User: The target is carbon monoxide dehydrogenase from Chloroflexota, possibly just one domain of it.

Target sequence: MILKDSFTVDAPLEDVWAFLQDIPRLSACIPGIEEVEEIEPDVYRGVMKVKVGPLSAKFSGQVKVLERVAPERLVALVEGEDHSSASSAKATFKGVLTREKNGTRLEYETDVSMRGRLAQFGFAVIRGTAKKMTGIFAKNMQEALKS

Starting minibinder: SDEEEEREALEELKQLARQALEKAKQLGDSKIASLVERAIAMLNKIPASELSQDALATIQYVAKQIVNGGISYEEALKILRGSDDPFIKKLLAQ

Structure prediction before any mutation:
């Protein structure tokens, strides 16, 4: 399924881009992230908790940056699994930054496939969950960039 | 548009709830049937914008378990009680 969202941050493009490259600061803004470790250049391992309605999952997985075009574009492959719920997910993430009059626009598209108990949910449920997480991330990033 | 998607999601949820009601009646589970009838009545009274993401996901999950014949009334209540959503709280208070 294809998930798309966008938001604007009140900061210059170059500052937003630099923030996104600072993995410790970035990961602190993502809801549910617990552990993040760079294991090779452009390869990260981490743990993420996700709740969709009554289902909770704790994904252990990896992110591999496939393409980086500074200061505006990034492509990453995301994989994760949670043995307790027998769920797995794979995603190709594409993010683009665009300069605006009063800030920076971040647009993303994510092609997600899921298996197991999380695959029972329809598109509207998964999209709504992703939209909520994006809103929290946008708020947290805006706060971090102001300080 | 987001508004059209919300309306479609609510209508799809109502259709799933009607399937769950039919299944509960086929199985003779009057407690599940009553719960689902109350949920349908409440869903018919709200605009799509008032149904939270958590309520949509939780009700969809429970309804699918009922349709598949894999949930008891007590299991359904346990799942619904795990939600803090006002819509679900109202459903359980009746």
């Amino acid at each position: 399924m294809i998930l798309k969202d966008s938001f604007t941050v009140d900061a210059p493009l170059e500052d937003v881009w630099a923030f996104l490259q600072d993995i410790p600061r970035l990961s602190a803004c993502i809801p549910g992230i617990e552990e993040v470790e760079e294991i090779e250049p452009d390869v990260y391992r981490g743990v993420m908790k996700v709740k969709v309605g009554p289902l909770s999952a704790k994904f252990s997985g990896q992110v591999k940056v496939l393409e980086r075009v500074a200061p505006e574009r990034l492509v990453a492959l995301v994989e994760g699994e949670d043995h307790s719920s027998a769920s797995s997910a794979k995603a190709t993430f594409k993010g683009v930054l665009t300069r605006e009059k009063n800030g920076t626009r971040l647009e993303y598209e994510t092609d997600v496939s899921m298996r197991g108990r999380l695959a029972q949910f329809g598109f509207a449920v998964i999209r709504g969950t992703a939209k909520k997480m994006t809103g929290i991330f946008a708020k947290n990033m805006q706060e971090a960039l102001k300080s | 548009s987001d508004e059209e998607e919300e309306r479609e999601a609510l209508e799809e949820l109502k259709q799933l709830a009607r399937q769950a009601l039919e299944k509960a009646k086929q199985l003779g589970d009057s407690k599940i049937a009553s719960l689902v009838e109350r949920a349908i009545a409440m869903l018919n009274k709200i605009p799509a914008s008032e149904l939270s993401q958590d309520a949509l996901a939780t009700i969809q999950y429970v309804a699918k378990q009922i349709v598949n014949g894999g949930i008891s009334y007590e299991e359904a209540l346990k799942i619904l009680r795990g939600s803090d959503d006002p819509f679900i709280k109202k459903l359980l208070a009746q």

All structures and binding changes here come from computation, not experiment.

The first candidate is A9I+Q53R. Binder A9 grazes target A124, while binder Q53 rests against G128 and hydrogen-bonds to T129 and the V125 backbone. What happens?

Model: It is predicted to bind worse. I9 settles against target A124, but R53 keeps only the G128 contact, and binder contacts with V52, P54 and K131 disappear. Losing the glutamine's hydrogen bonds is a plausible cause, though either swap could contribute.

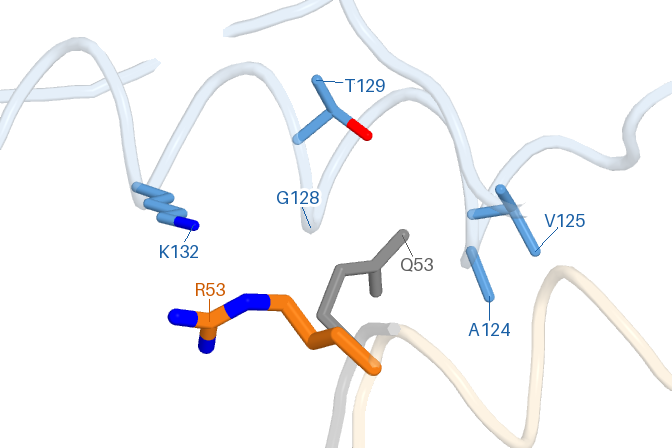
Q53R near target V125, G128 and T129, with the old side chain gray, the new one orange and target residues blue. Each close-up shows one of several predicted models, with close polar atoms joined by dashes; some don't hold up in repeat predictions, and the text doesn't count them.

User: What about E5S? Binder E5 forms a salt bridge with target R127.

Model: Predicted affinity is essentially unchanged, so the starting sequence remains the working design. Serine hardly reaches R127, suggesting that this bridge is dispensable here.

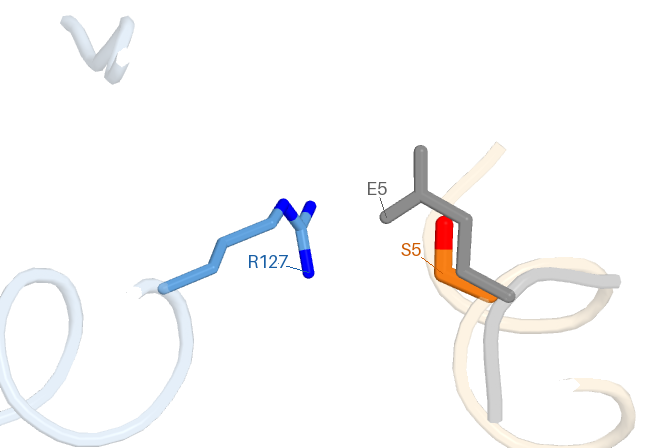
E5S beside target R127.

User: And A57F+K64E? Binder A57 nestles against target V52 and V125, and K64 hydrogen-bonds to the Q120 backbone.

Model: Predicted affinity decreases sharply, and no reliable bound arrangement emerges. Phenylalanine may be too bulky for the space between the valines, but the charge reversal at 64 could also matter.

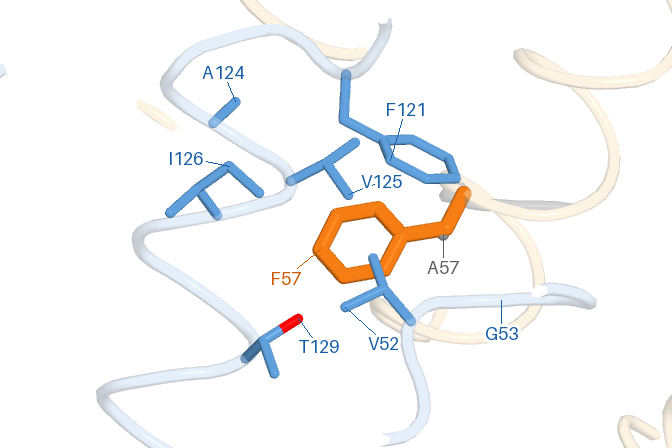
A57F laid onto the earlier design's pose, near target V52, F121 and V125.

User: How does K64Q fare, at the lysine that bonds to target Q120?

Model: This candidate is predicted to bind better and becomes the working design. Q64 only brushes Q120, but binder E5 gains a salt bridge to target K131 and a backbone hydrogen bond with R127, and E8 pairs with R127. Any benefit seems indirect, perhaps from a shift in how the binder sits.

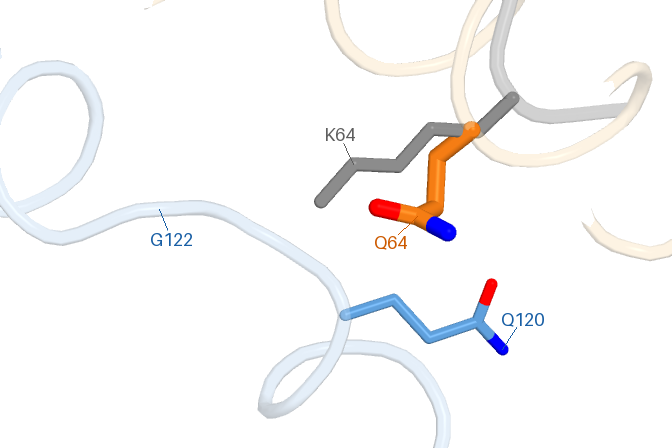
K64Q beside target Q120 and G122.

User: Next is Y61Q. Binder Y61 lies against target P54 and F121 and hydrogen-bonds to R117.

Model: It is predicted to bind far worse, with no dependable placement on the target. Glutamine can hydrogen-bond, but it lacks the broad aromatic face that probably suits the proline and phenylalanine rings.

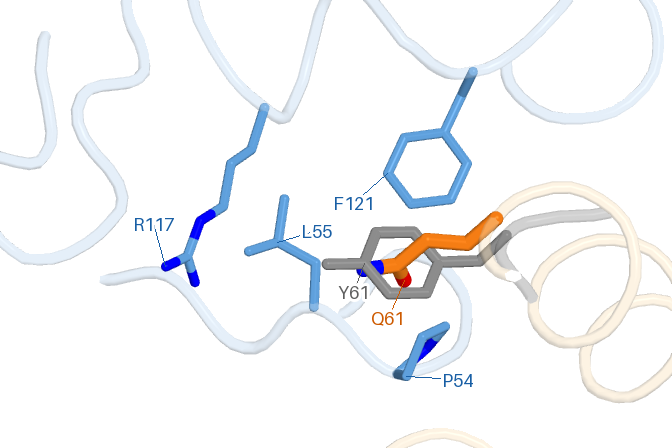
Y61Q among target P54, L55, R117 and F121.

User: What of E12Q+Y61H? It changes that same tyrosine, plus binder E12, which skims target F123 and A124.

Model: There is a large decrease in predicted affinity. Q12 finds no lasting partner. H61 touches target P54, L55 and F121, but hydrogen-bonds to Q120 instead of R117, and the recently gained E5 and E8 interactions vanish. The smaller, more polar ring may be a poor substitute, though the swaps are not separated.

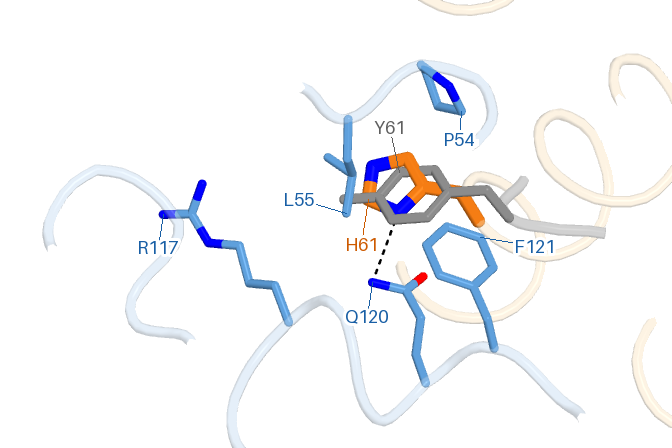
Y61H with target P54, L55, R117, Q120 and F121.

User: Binder D2 has a salt bridge to target K131. What does D2N do?

Model: Predicted binding stays about level, and the working design stands. Neutral N2 makes only faint contact with K131. A charge pair at the binder's tip may add little because water competes for both partners.

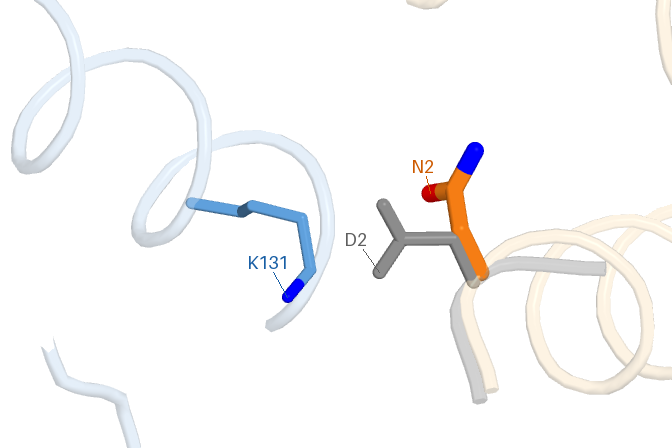
D2N beside target K131.

User: How about E12D+Y61R, again changing the light contact with target F123 and A124 and the ring against P54 and F121?

Model: The candidate is predicted to bind much worse, and its position on the target is uncertain. Arginine would bring positive charge near target R117 while removing the aromatic ring. That seems the likelier problem, although E12D cannot be cleared.

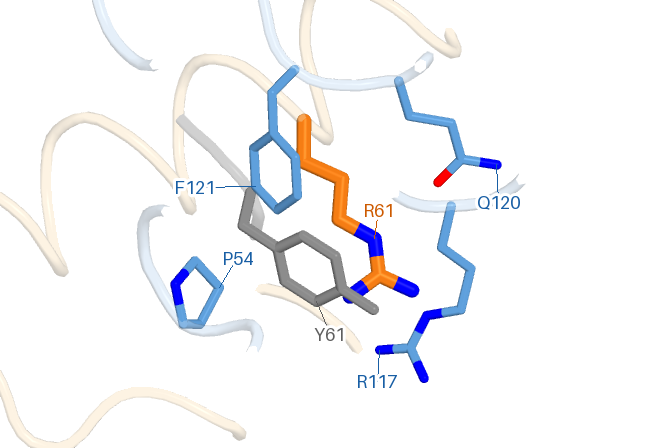
Y61R near target P54, R117, Q120 and F121.

User: Consider E5I+D54M. Binder E5 now pairs with target R127 and K131, while D54 lies at the fringe of K51 and G53.

Model: Predicted affinity decreases steeply. I5 leans on target R127 and M54 on G53, but neither can form a salt bridge. Removing both acids probably suits these basic surroundings poorly. E5S was tolerated, but in an earlier design, so it does not settle which swap is responsible.

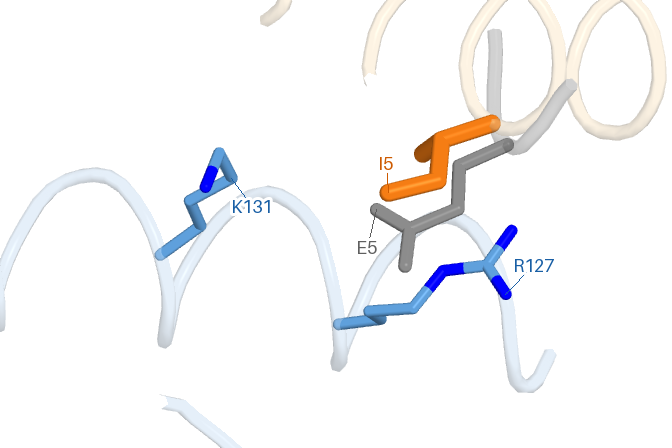
E5I near target R127 and K131.

User: And Q53D? Binder Q53 sits against target G128 and T129, hydrogen-bonding to T129 and the V125 backbone.

Model: It is predicted to bind worse. D53 holds no stable contact, and the binder's E5 and E8 lose interactions with target K131 and R127. Aspartate is shorter and cannot donate a hydrogen bond to a backbone carbonyl, so glutamine's reach and amide both plausibly matter.

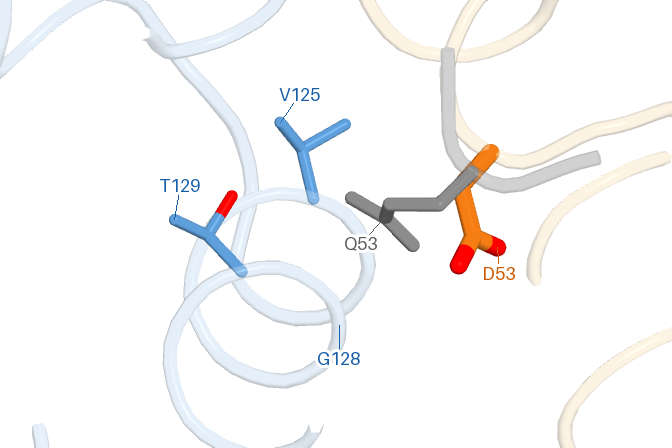
Q53D near target V125, G128 and T129.

User: What happens with L56I+Q60H? Binder L56 touches target V125, and Q60 touches both F121 and V125.

Model: Predicted affinity increases, and both swaps enter the working design. I56 draws back from V125, while H60 keeps its nonpolar neighbors and hydrogen-bonds to the target backbone at Q120 and G122. A ring with polar atoms seems well matched to this loop, though histidine's share of the gain is not isolated.

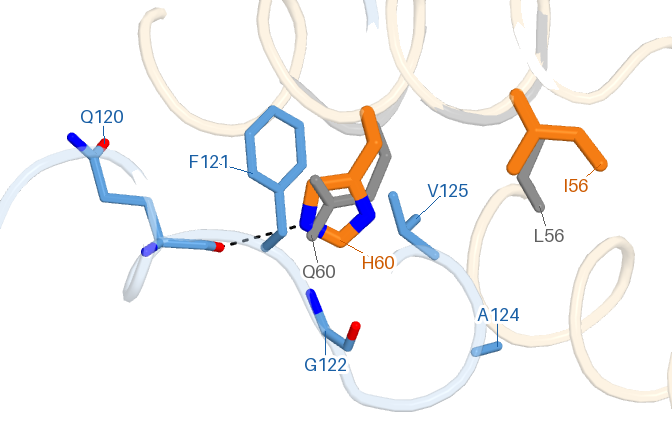
L56I+Q60H beside target Q120, F121, G122 and V125.

User: Now Q53N+I79G. Binder Q53 still bonds to target V125 and T129, and I79 rests on P54.

Model: This pair is predicted to bind worse. N53 retains target G128 and the T129 hydrogen bond but misses the V125 backbone, and G79 scarcely meets P54. Both shortenings could cost something, and glycine may also loosen its helix.

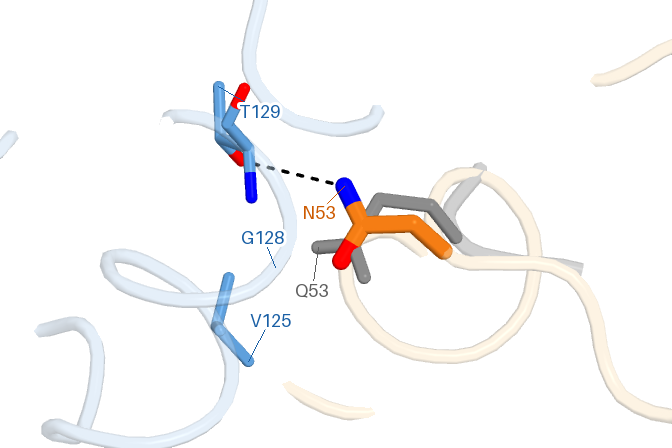
Q53N near target V125, G128 and T129.

User: What about E12Q+D54E? Binder E12 now lies against target A124, and D54 forms a salt bridge with K51.

Model: Predicted affinity holds roughly steady, and neither swap is kept. Q12 eases away from A124, while E54 preserves the K51 bridge, so either acid seems to serve there. This tolerance also points toward Y61H as the main trouble in E12Q+Y61H.

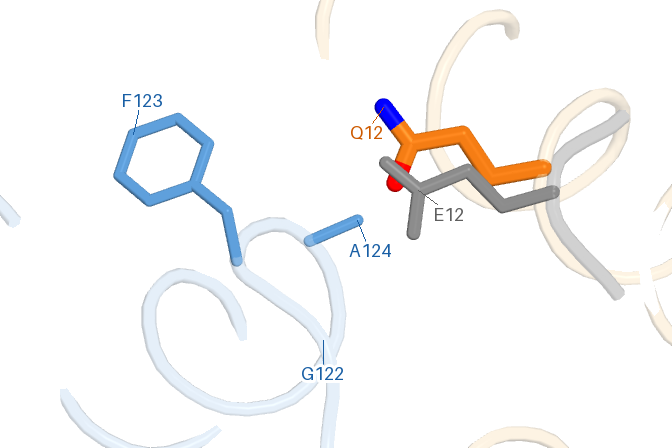
E12Q near target G122, F123 and A124.

User: And D54S+H60Q? Binder D54 pairs with target K51, while H60 contacts F121 and V125 and bonds to the Q120 and G122 backbone.

Model: It is predicted to bind far worse. S54 gives up the salt bridge and only grazes target G53. Q60 keeps V125 and the G122 bond but loses F121 and Q120. The acid and the ring may both be valuable, though their effects cannot be separated.

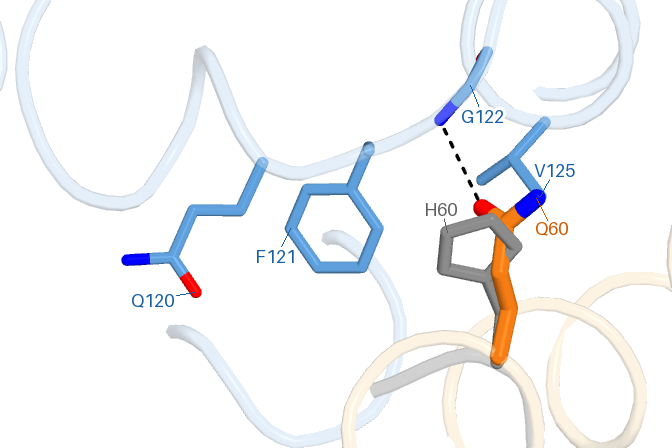
H60Q beside target Q120, F121, G122 and V125.

User: Then H60Y+Q64K, changing that same histidine and binder Q64, which lightly touches target Q120?

Model: The candidate is predicted to bind better and takes over as the working design. Y60 covers target F121 and V125 and keeps the G122 hydrogen bond, though not the one to Q120. K64 remains marginal, and binder A9 meets target A124. Since removing this lysine helped earlier, the larger ring is the likelier source of the gain, but that is an inference.

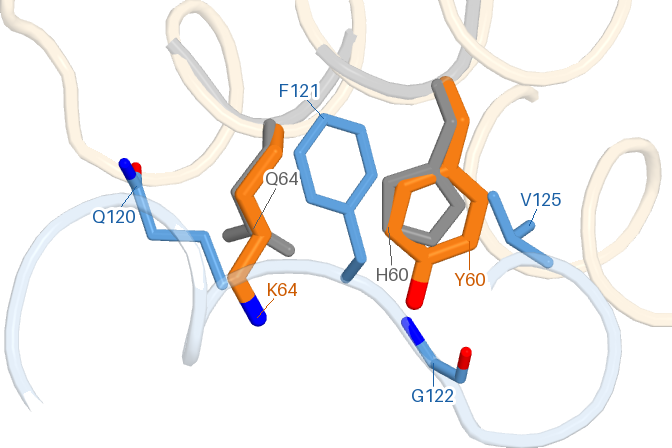
H60Y+Q64K near target Q120, F121, G122 and V125.

User: How does E8Y+K64L do? Binder E8 forms a salt bridge with target R127, and K64 just brushes Q120.

Model: Predicted affinity decreases greatly. L64 presses against target Q120, but Y8 abandons R127 and only skims A124. The binder also loses E5's bridge to K131 and A9's contact with A124. A weakened hold by the first helix could explain this, although leucine beside polar Q120 may contribute.

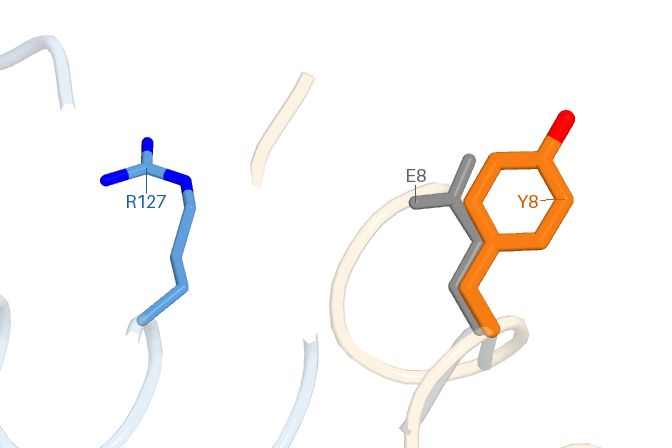
E8Y near target R127.

User: What about Y61S? Binder Y61 contacts target P54, L55 and F121 and hydrogen-bonds to R117.

Model: It is predicted to bind much worse, and no trustworthy complex emerges. Serine retains a hydroxyl but is presumably too short to reach R117 or cover the nonpolar patch.

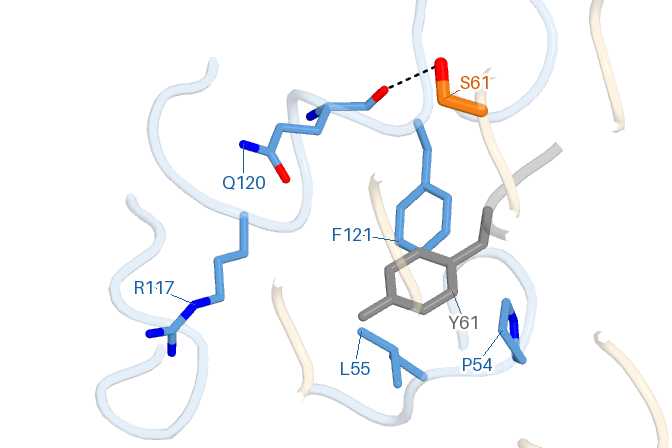
Y61S among target P54, L55, R117, Q120 and F121.

User: Which design comes out best, and what does this target want?

Model: The best is the H60Y+Q64K candidate: SDEEEEREALEELKQLARQALEKAKQLGDSKIASLVERAIAMLNKIPASELSQDAIATIYYVAKQIVNGGISYEEALKILRGSDDPFIKKLLAQ

It is predicted to bind far better than the start, with a confidently modelled interface. Its net changes are just L56I+Q60Y, since position 64 has returned to lysine.

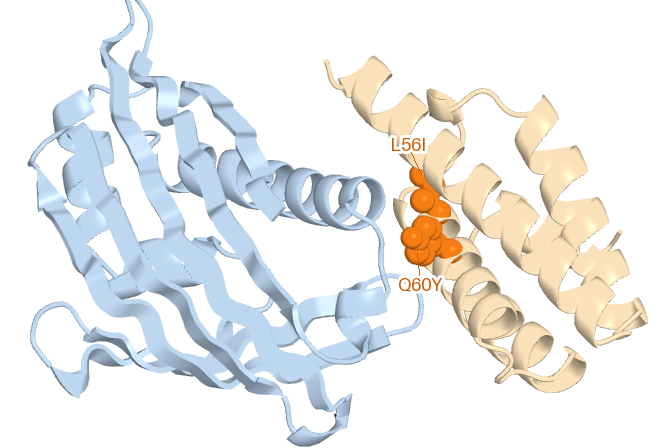
The final complex, with the target pale blue, the binder pale orange and side chains that differ from the start as orange spheres.

The predictions favor neighboring aromatic residues on the binder's third helix. Y61 covers target P54, L55 and F121 and bonds to R117, and every candidate replacing it is predicted to bind far worse. Position 60 appears to prefer a ring, with tyrosine in the best design, against target F121 and V125. Binder Q53 supplies an amide long enough to reach both T129 and the V125 backbone.

Around that core, the predictions favor an acid at binder 54 for target K51, and acids at 5 and 8 for R127 and K131, although the bridge from D2 looks optional. With less certainty, they favor a small residue at 57, a nonpolar one at 79 beside target P54, and lysine or glutamine at 64. The changes to avoid are replacing Y61, shortening or charging Q53, and trading the interface acids for hydrophobic side chains.